# Fitting a nanobody to the loops and helices of a bacterial reductase

A surface that mixes nonpolar side chains with exposed peptide backbone poses a double problem: a binder must cover the former while replacing the hydrogen bonds that the latter makes with water. The site studied here, on 3-oxoacyl-[acyl-carrier-protein] reductase from Bacillaceae, was of this kind, with methionines and aromatic rings set among polar loops. All structures and binding effects described here were computed, and none was measured.

Target sequence: MFKDKVVLVTGASKGIGRATALYFLNEGAKVIINYSKEGNHIKELKEMVSNKEDQTLFFCADVSNVSSVREMFKAIKNKWGQLDILVSNAGITRDSWLMMMGDKNWDDVLNINLKGTFFCIREASKMMAAKKQGVIINVSSTSGLKGQPGQANYSASKGGIIAMTKTLSRELASYNIRVNCIAPGFIHTGMTNNMPQNTLDSYIQHIPLGRIGEANEVAETIGFLASPKASYITGQCIVVDGGLTT

Starting nanobody sequence: EVQLVESGGGLVQPGGSLTLSCAASGFTFSRYNTAWYRQAPGKKRELVAGINDEGEIVYMDSVKGRFTISRDNAKNSVYLQMNSLRAEDTAVYYCATIPAELVPKGAPDGGVLWGQGTLVTVSS

Here is the predicted structure of the unmutated complex.
């Protein structure tokens, strides 16, 4: 499906980012797997894709650091000469009730989730515009649409990504670059395995499809948005939440 | 299993003291904000005190100067020292946190993890 395409996935050590990187690798793409720090998640991922080393480039960069982002894009250009698809997924949470939210928790979330997304899009668009071809998919959240108590910083960052997607889809259209975002709802994590079933059931009752989503279900939608089948889709935010926010 | 367990409630006379504790399991408490809430009979649950991951603390006016919140990262626990207790402090006390990595996005209830509660009764 994506043979010979060059794909950068930011924040790809686990969760949606990992599922997205694996999706594109299995579809024949060359994938840059970005992560912010060494650790067990990335060691595990390297083992999982060891038979695809010719299709992978692992790159450690904090997306909030502009010099590290520029070094990453230089490495992409040196290795594969182009970038066809950006999946901007790197992000953190630092949840806090508003009255207890510290300045550092605010700054860290905005700098990584929003400013980091901007840094990556800016560099990707230069490469894509030179070839007049590209697709950018930004990972937002239902929290950026509806909001969630304790997430003033996270919701602001994810709402900002939606707004930026709309502006950049218009600005970059003349370069044949499509820009969309995806807003996942409840997606299964390692911590959900540890929660009491009654607690999980109380969350699930608010989801019309009656279950929590899987990371690969989000990755499949990202794949669709990145494909030629979505050629007339730009400037959109696609909600993948099992009906949670309807 | 990810959970919060409160303890330390009981019967105490006006002017007395109690220490409540909240122990977390299945996750690291210090990464998240923790708050104590209380619910008196027939009343809504109300915030009492909170401590964030940077150690910054908030107290509601009704308890300021009498209650002290603290955190012990080595024991993965948060405490509420309650001094100069009054009859109006009678309530079930709950520990709460938002373990955002688990359920951060769009939940109607905000993804708040609550403990089971511990009863404090202030009475002669």
């Amino acid at each position: 499906m994506f043979k010979d395409k060059v794909v950068l996935v930011t924040g790809a050590s686990k969760g949606i980012g990992r599922a997205t990187a694996l999706y594109f690798l299995n579809e024949g793409a060359k994938v840059i797997i970005n992560y912010s720090k060494e650790g067990n998640h990335i060691k595990e991922l390297k083992e999982m894709v060891s038979n695809k080393e010719d299709q992978t480039l692992f790159f450690c960069a904090d997306v909030s650091n502009v010099s590290s982002v520029r070094e990453m894009f230089k490495a992409i250009k040196n290795k594969w000469g182009q970038l066809d698809i950006l999946v901007s997924n790197a992000g953190i949470t630092r949840d806090s009730w508003l009255m207890m939210m510290g300045d550092k928790n605010w700054d860290d979330v905005l700098n990584i989730n929003l400013k980091g997304t901007f840094f990556c899009i800016r560099e990707a668009s230069k490469m894509m515009a030179a070839k007049k071809q590209g697709v950018i998919i930004n990972v937002s959240s239902t929290s950026g649409l509806k909001g969630q108590p304790g997430q003033a910083n996270y919701s602001a960052s994810k709402g900002g990504i939606i707004a930026m997607t709309k502006t950049l889809s218009r600005e970059l259209a003349s370069y044949n670059i499509r820009v969309n975002c995806i807003a996942p709802g409840f997606i299964h994590t390692g911590m959900t395995n540890n929660m009491p079933q009654n607690t999980l059931d109380s969350y699930i009752q608010h989801i019309p499809l009656g279950r929590i989503g899987e990371a690969n279900e989000v990755a499949e939608t990202i794949g669709f948005l990145a494909s030629p089948k979505a050629s007339y889709i730009t400037g959109q935010c696609i909600v993948v939440d099992g009906g949670l926010t309807t | 299993e990810v959970q919060l367990v409160e303890s330390g409630g009981g019967l105490v006379q006006p002017g007395g003291s109690l220490t409540l504790s909240c122990a977390a399991s299945g996750f690291t408490f210090s990464r998240y904000n923790t708050a104590w809430y209380r619910q008196a009979p027939g009343k809504k649950r109300e915030l009492v005190a909170g401590i964030n991951d940077e150690g910054e603390i908030v107290y509601m006016d009704s308890v300021k100067g009498r209650f002290t919140i603290s955190r012990d990262n080595a024991k993965n626990s948060v405490y509420l020292q309650m001094n100069s207790l009054r009859a109006e402090d009678t309530a079930v006390y709950y520990c709460a946190t938002i373990p955002a990595e688990l359920v951060p996005k769009g939940a109607p209830d905000g993804g708040v993890l609550w403990g089971q509660g511990t009863l404090v009764t202030v009475s002669s």

Numbering is sequential along each chain, without an antibody scheme. Mutations always refer to the binder, and target residues are marked as such. Initially, the nanobody's first two binding loops, CDR1 and CDR2, met target S96, W97, M100 and N105, while the long CDR3 stretched from target D95 to F186, M191, Y203 and H206. Each variant was compared with its parent, the best design up to that point.

## 1. T34E+L102G+K105Y

Binding was evaluated for T34E+L102G+K105Y and was predicted to suffer. In the parent's CDR3, L102 lay against target M191 and K105 against target Y154, while T34 in CDR1 only grazed target M100. The variant could not be placed reliably, so its contacts offered no explanation, and it was dropped.

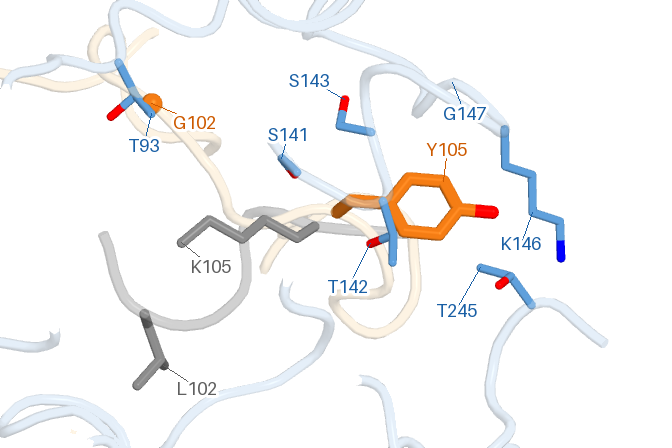
K105Y and L102G laid onto the parent's pose near target T93, S141 and K146, with old side chains gray, new ones orange and target residues blue. Throughout, dashed lines are the polar contacts of just the one model drawn; the text goes by what most predictions agree on, which may be fewer bonds.

## 2. A35E+D109E+G111Y

In the modelled complex, A35E+D109E+G111Y bound less favorably than the parent, which was kept. A35 in CDR1 had rested on target W97, whereas D109 and G111 in CDR3 had made little contact. A carboxylate may be poorly suited to lie against that indole ring, but no dependable pose emerged to support this reading.

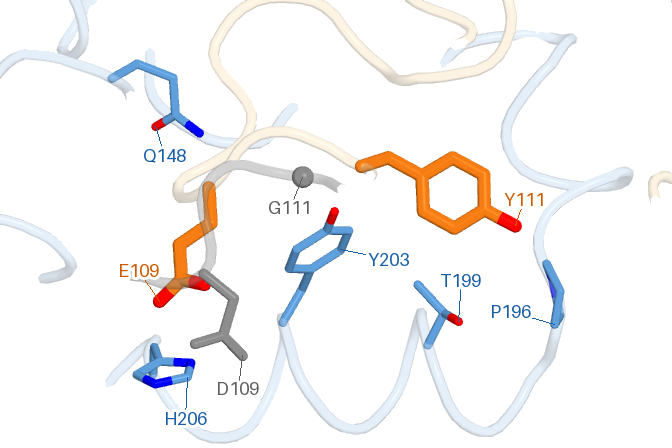
G111Y and D109E, shown with target Q148, Y203 and H206.

## 3. Y32F+G106N+G111E

For Y32F+G106N+G111E, predicted binding moved downward, and the starting design stayed. The backbone of G106 had hydrogen-bonded to target Q148, G111 had skimmed target Y203, and Y32 in CDR1 had lacked a steady partner. Replacing both glycines may have restricted CDR3, although the variant's placement was too uncertain to tell.

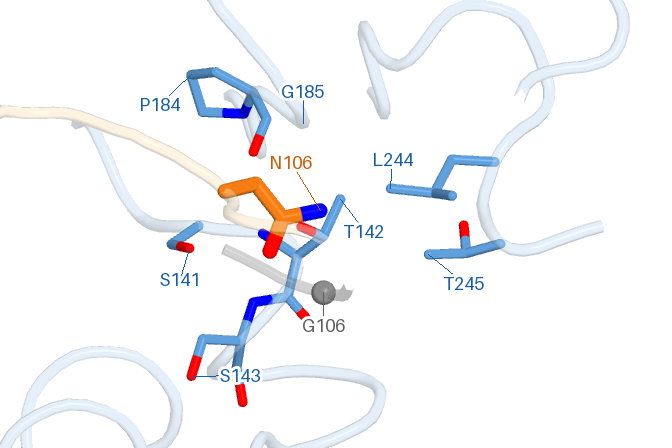
G106N laid onto the parent's pose, with target S141, T142, S143 and L244.

## 4. L102G+V103Y+K105Y

L102G+V103Y+K105Y was a winner for predicted binding and became the parent. G102 gave up leucine's contact with target M191 for a backbone hydrogen bond to target T93. Where valine had touched target Y203, Y103 covered target M191 and M195 and made a backbone bond to target Q151. Y105 exchanged target Y154 for I16, P184, G185 and I187.

Flexible methionines fit well around aromatic rings, so Y103 plausibly took over the leucine's role. The other two mutations had also appeared in variant 1, which suggested that their value depended on adding V103Y, omitting T34E, or both.

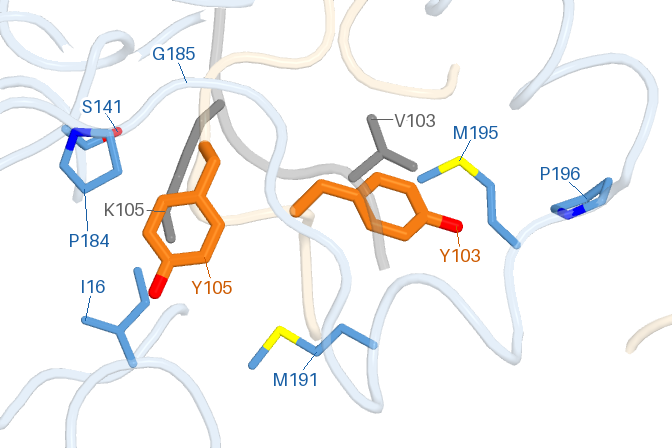
K105Y and V103Y among target I16, P184, G185, M191 and M195.

## 5. A100M+E101T+G102A+G106S

On evaluation, A100M+E101T+G102A+G106S hurt predicted binding severely and was discarded. The parent's A100 and G102 had used their backbones to bond with target D95 and T93, respectively, while E101 and G106 made only glancing contact. Added bulk might have disturbed this close approach, but no reliable pose was obtained.

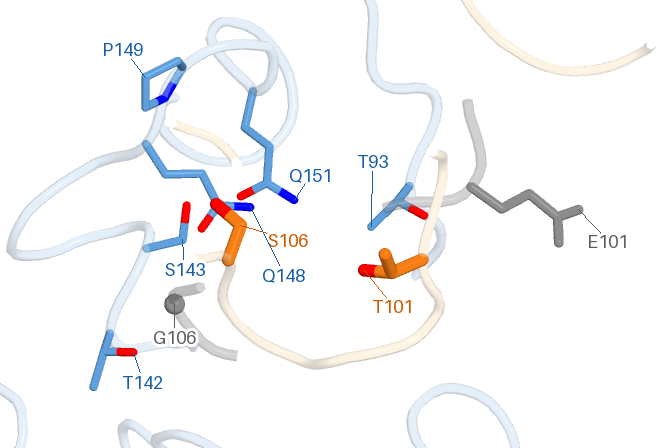
G106S and E101T laid onto the parent's pose near target T93, T142 and Q148.

## 6. A100S+G106Q

The A100S+G106Q variant was computed to bind more favorably than the parent and replaced it. S100 preserved the backbone pairing with target D95. Where glycine had scarcely reached the surface, Q106 made backbone hydrogen bonds to target T142 and S143, lay against target T142 and K146, and bonded to the backbone of target G147. A long, neutral amide plausibly suited this polar stretch, though neither mutation was tested alone.

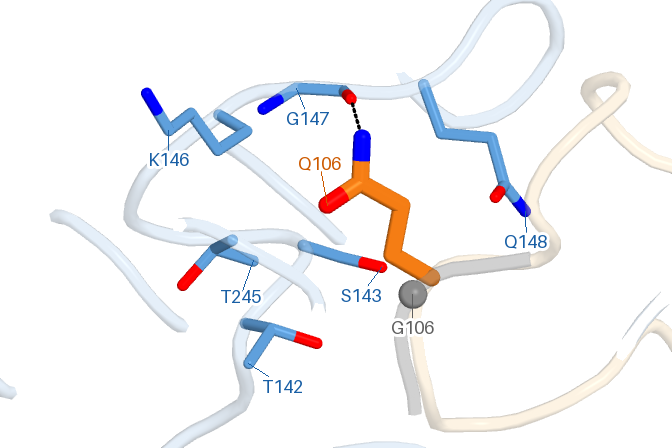
G106Q beside target T142, S143, K146 and G147.

## 7. N33D+Q106G+A107G+V112T

With N33D+Q106G+A107G+V112T, the direction of predicted binding was upward, and all four mutations were carried forward. In CDR1, D33 traded asparagine's bond to the target D95 backbone for bonds to target S96 and the W97 backbone, and also reached target M100. T112 kept valine's packing against target W97 and added a hydrogen bond to it.

Restoring G106 replaced the glutamine's contacts with a backbone bond to target Q148, while G107 lost alanine's hold on target Q148 and Y203. Binder S100 gained contacts with target T93 and R94. The gains along the target's T93 to W97 loop may have outweighed the losses.

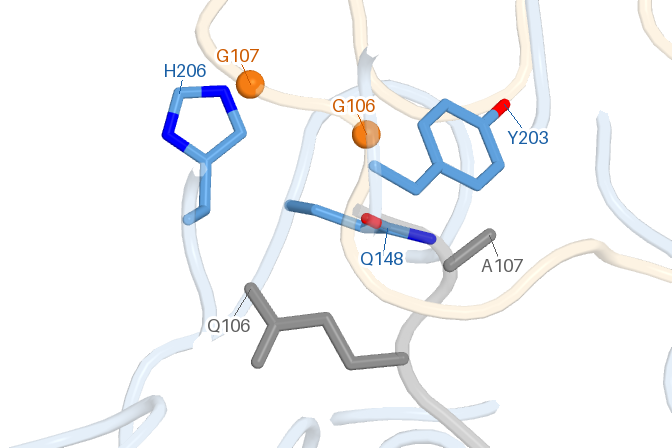
Q106G and A107G, with the parent laid onto the new pose, near target Q148, Y203 and H206.

## 8. S100P+G102V

S100P+G102V lost to the parent in predicted binding. P100 retained a backbone bond to target T93 but not serine's pairing with target R94 and D95. V102 leaned on target D95 and lacked glycine's bond to target T93. Proline has no amide hydrogen to donate and valine restricts the backbone, so either could have disrupted the pairing.

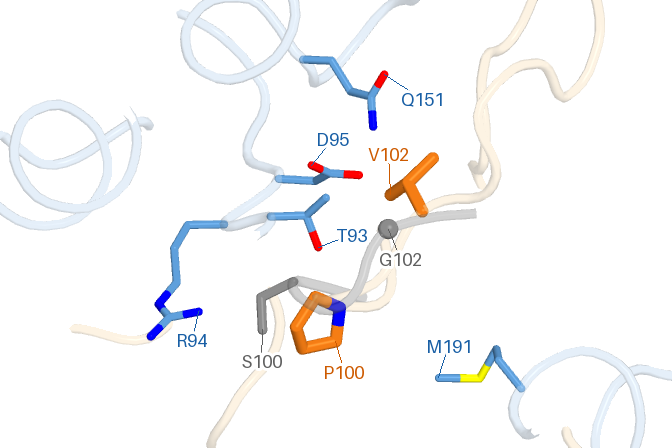
S100P and G102V alongside target T93, R94 and D95.

## 9. D33L+D53Y+P104E+Y105V

When D33L+D53Y+P104E+Y105V was evaluated, predicted binding fell sharply, and the parent was retained. L33 kept the aspartate's packing without its hydrogen bonds, and Y53 in CDR2 replaced a bond to target N105 with packing on target R94 and N105. In CDR3, E104 lost proline's contact with target F186, and V105 lost tyrosine's with target L244. Polar and nonpolar losses probably both contributed.

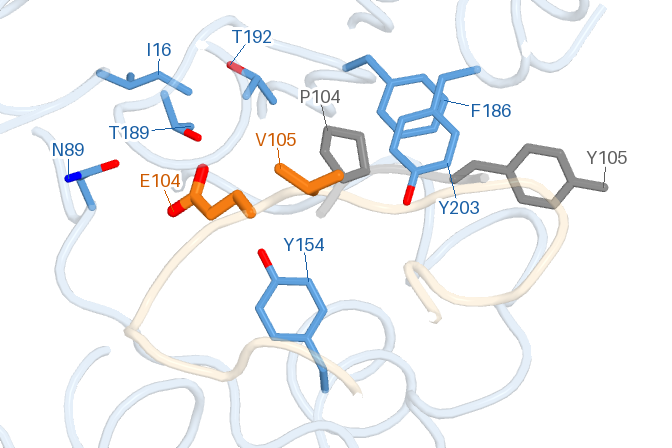
Y105V and P104E, with the parent laid onto the new pose, among target I16, Y154 and F186.

## 10. I98V+G102F+G107P

In the model, I98V+G102F+G107P bound far less favorably than the parent. The shorter V98 still met target D95 and W97 but no longer target G150. F102 gained packing on target M191, and P107 on target Y203, yet binder positions 100 and 102 both lost their backbone bonds to target T93. The new nonpolar contacts apparently could not compensate.

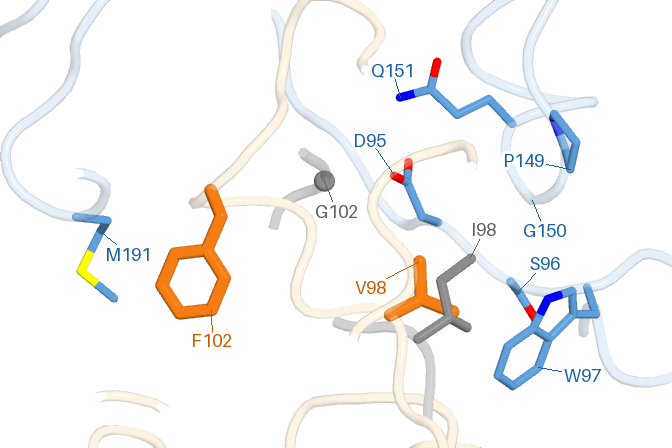
I98V and G102F, shown with target D95, W97, G150 and M191.

## 11. T34E+E56R+V58I

Predicted binding showed no clear shift with T34E+E56R+V58I, so the parent stayed. In CDR2, R56 bonded to the backbone of target M99, where glutamate had made little contact, and I58 extended valine's packing from target M100 to M99 as well. Position 34 remained peripheral. The contacts did not explain why these additions brought no benefit.

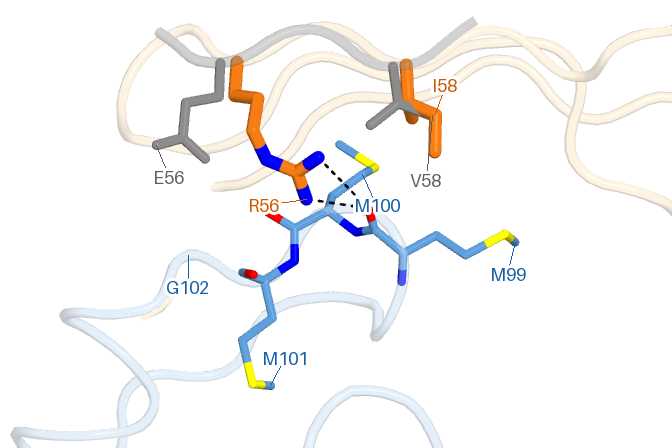
V58I and E56R beside target M99, M100 and G102.

## 12. T97I+E101Q+G110S

T97I+E101Q+G110S lost heavily to the parent in predicted binding. Binder position 97 only brushed target W97 before and after. Q101, however, lost glutamate's backbone bond to target T93 and its packing on target M191, and S110 touched target P149 instead of bonding to target Y203. Binder G111 took over that bond, but S100 and T112 lost theirs to target T93 and W97, suggesting a wider shift of CDR3.

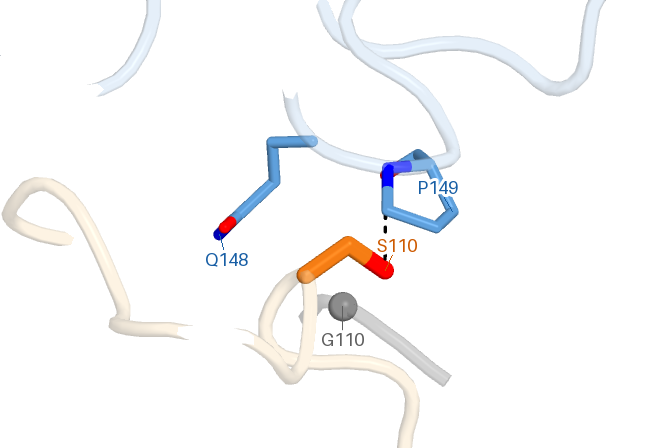
G110S next to target Q148 and P149.

## 13. D33L+V58F+Y105N

Evaluation of D33L+V58F+Y105N predicted weaker binding, and it was set aside. Leucine again removed the hydrogen bonds from position 33 to target S96 and W97, while F58 met target M100 as valine had. Binder N105 bonded to the backbone of target G185 but lost tyrosine's contact with target L244. As in variant 9, positions 33 and 105 changed together, so their effects could not be separated.

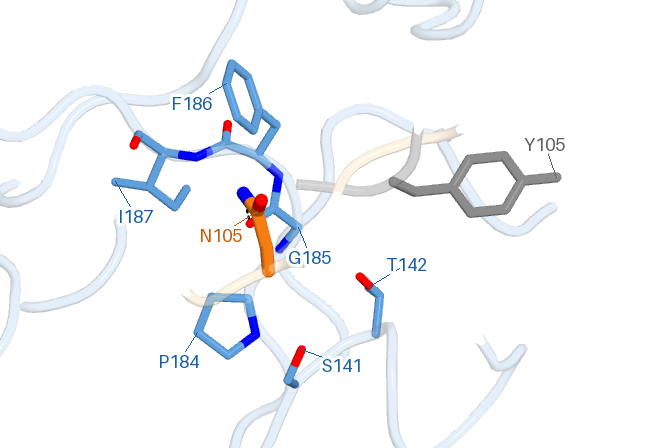
Y105N, with the parent laid onto the new pose, near target P184, G185 and F186.

## 14. F29V+T34E+G50A

The modelled F29V+T34E+G50A variant bound more favorably than the parent and succeeded it. In CDR2, A50 packed against target M100, which glycine had hardly reached. Position 29 had no steady contact in either form, and position 34 stayed marginal. A methyl group filling space beside the methionine was the simplest explanation, although no variant isolated it.

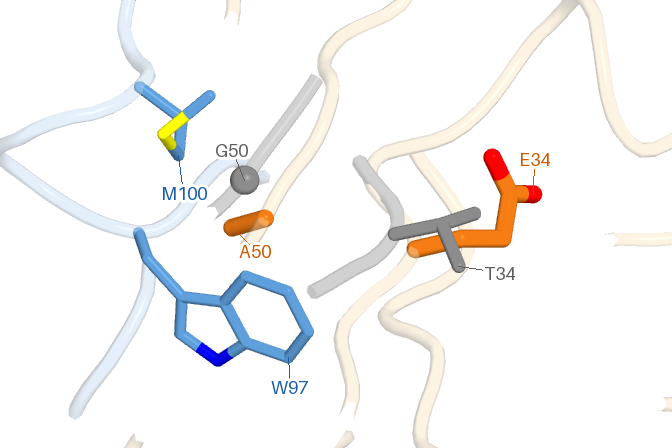
T34E and G50A beside target W97 and M100.

## 15. N52M+D109I

N52M+D109I sent predicted binding steeply downward and was not kept. N52 in CDR2 had both touched target M100 and hydrogen-bonded to its backbone, whereas D109 had only skirted target P149. A methionine side chain cannot donate such a bond, but without a trustworthy pose the cause remained open.

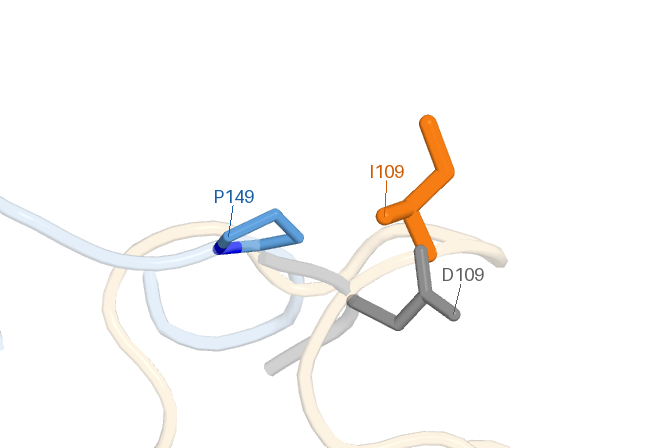
D109I laid onto the parent's pose near target P149.

## 16. P99S+Y103L+Y105S+G110A

P99S+Y103L+Y105S+G110A was a loser for predicted binding, by a wide margin. L103 held target M191 and M195 but lost target Y203, and S105 exchanged packing on target F186 and L244 for a bond to target T142. A110 touched target Q148 instead of bonding to target Y203, while position 99 remained peripheral. Reduced aromatic coverage probably mattered, as did binder S100's loss of backbone bonds to target T93 and R94.

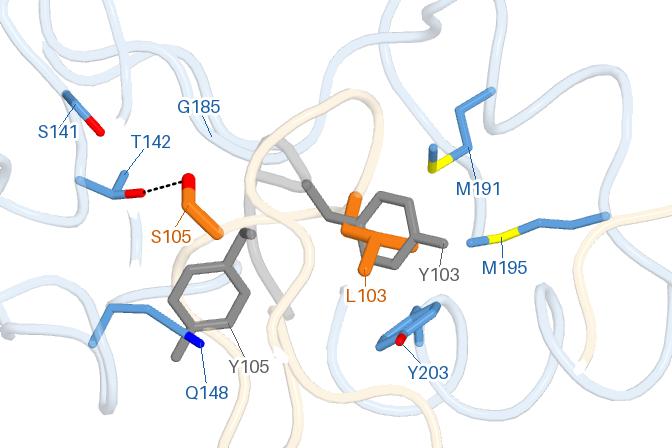
Y105S and Y103L among target T142, M191, M195 and Y203.

## The resulting design and the preferences of the site

Variant 14 was the best design overall, carrying F29V+N33D+T34E+G50A+A100S+L102G+V103Y+K105Y+A107G+V112T. Its predicted binding was far better than that of the starting design, and its interface was modelled with moderate confidence.

Final sequence: EVQLVESGGGLVQPGGSLTLSCAASGFTVSRYDEAWYRQAPGKKRELVAAINDEGEIVYMDSVKGRFTISRDNAKNSVYLQMNSLRAEDTAVYYCATIPSEGYPYGGPDGGTLWGQGTLVTVSS

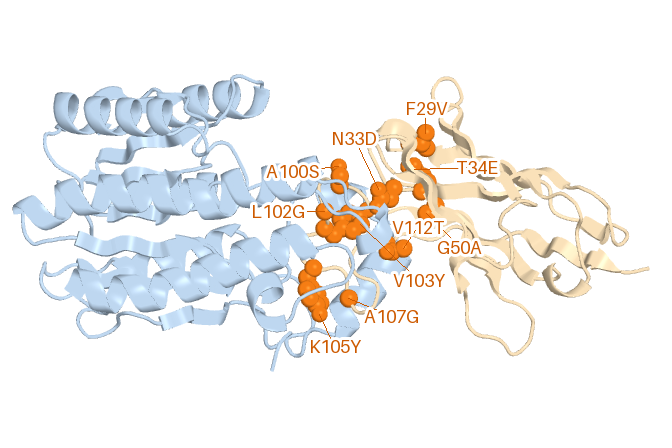
The whole final complex, with the target pale blue, the binder pale orange and side chains that differ from the start as orange spheres.

Because mutations came in groups, the preferences at single positions were inferred. The predictions favored a CDR3 backbone lying close along target T93, R94 and D95, with a small serine at binder position 100, glutamate at 101 and glycine at 102. Every losing variant that could be placed had lost some of the backbone bonding at position 100. Further along, they favored rings: Y103 against target M191, M195 and Y203, P104 against target F186, and Y105 against target F186 and L244.

Around target W97 and M100, the predictions favored compact nonpolar residues (binder A35, A50, V58 and I98) beside short hydrogen-bonding ones (binder D33, N52 and T112), with D53 bonding to target N105. Larger residues at 56 and 58 were tolerated together, and both glycine and glutamine at 106 appeared in improved variants. The predictions disfavored combinations that put nonpolar residues at 33 or 52, replaced the tyrosine at 105 with a smaller residue, placed proline or methionine at 100, or added a side chain at 102 or 110.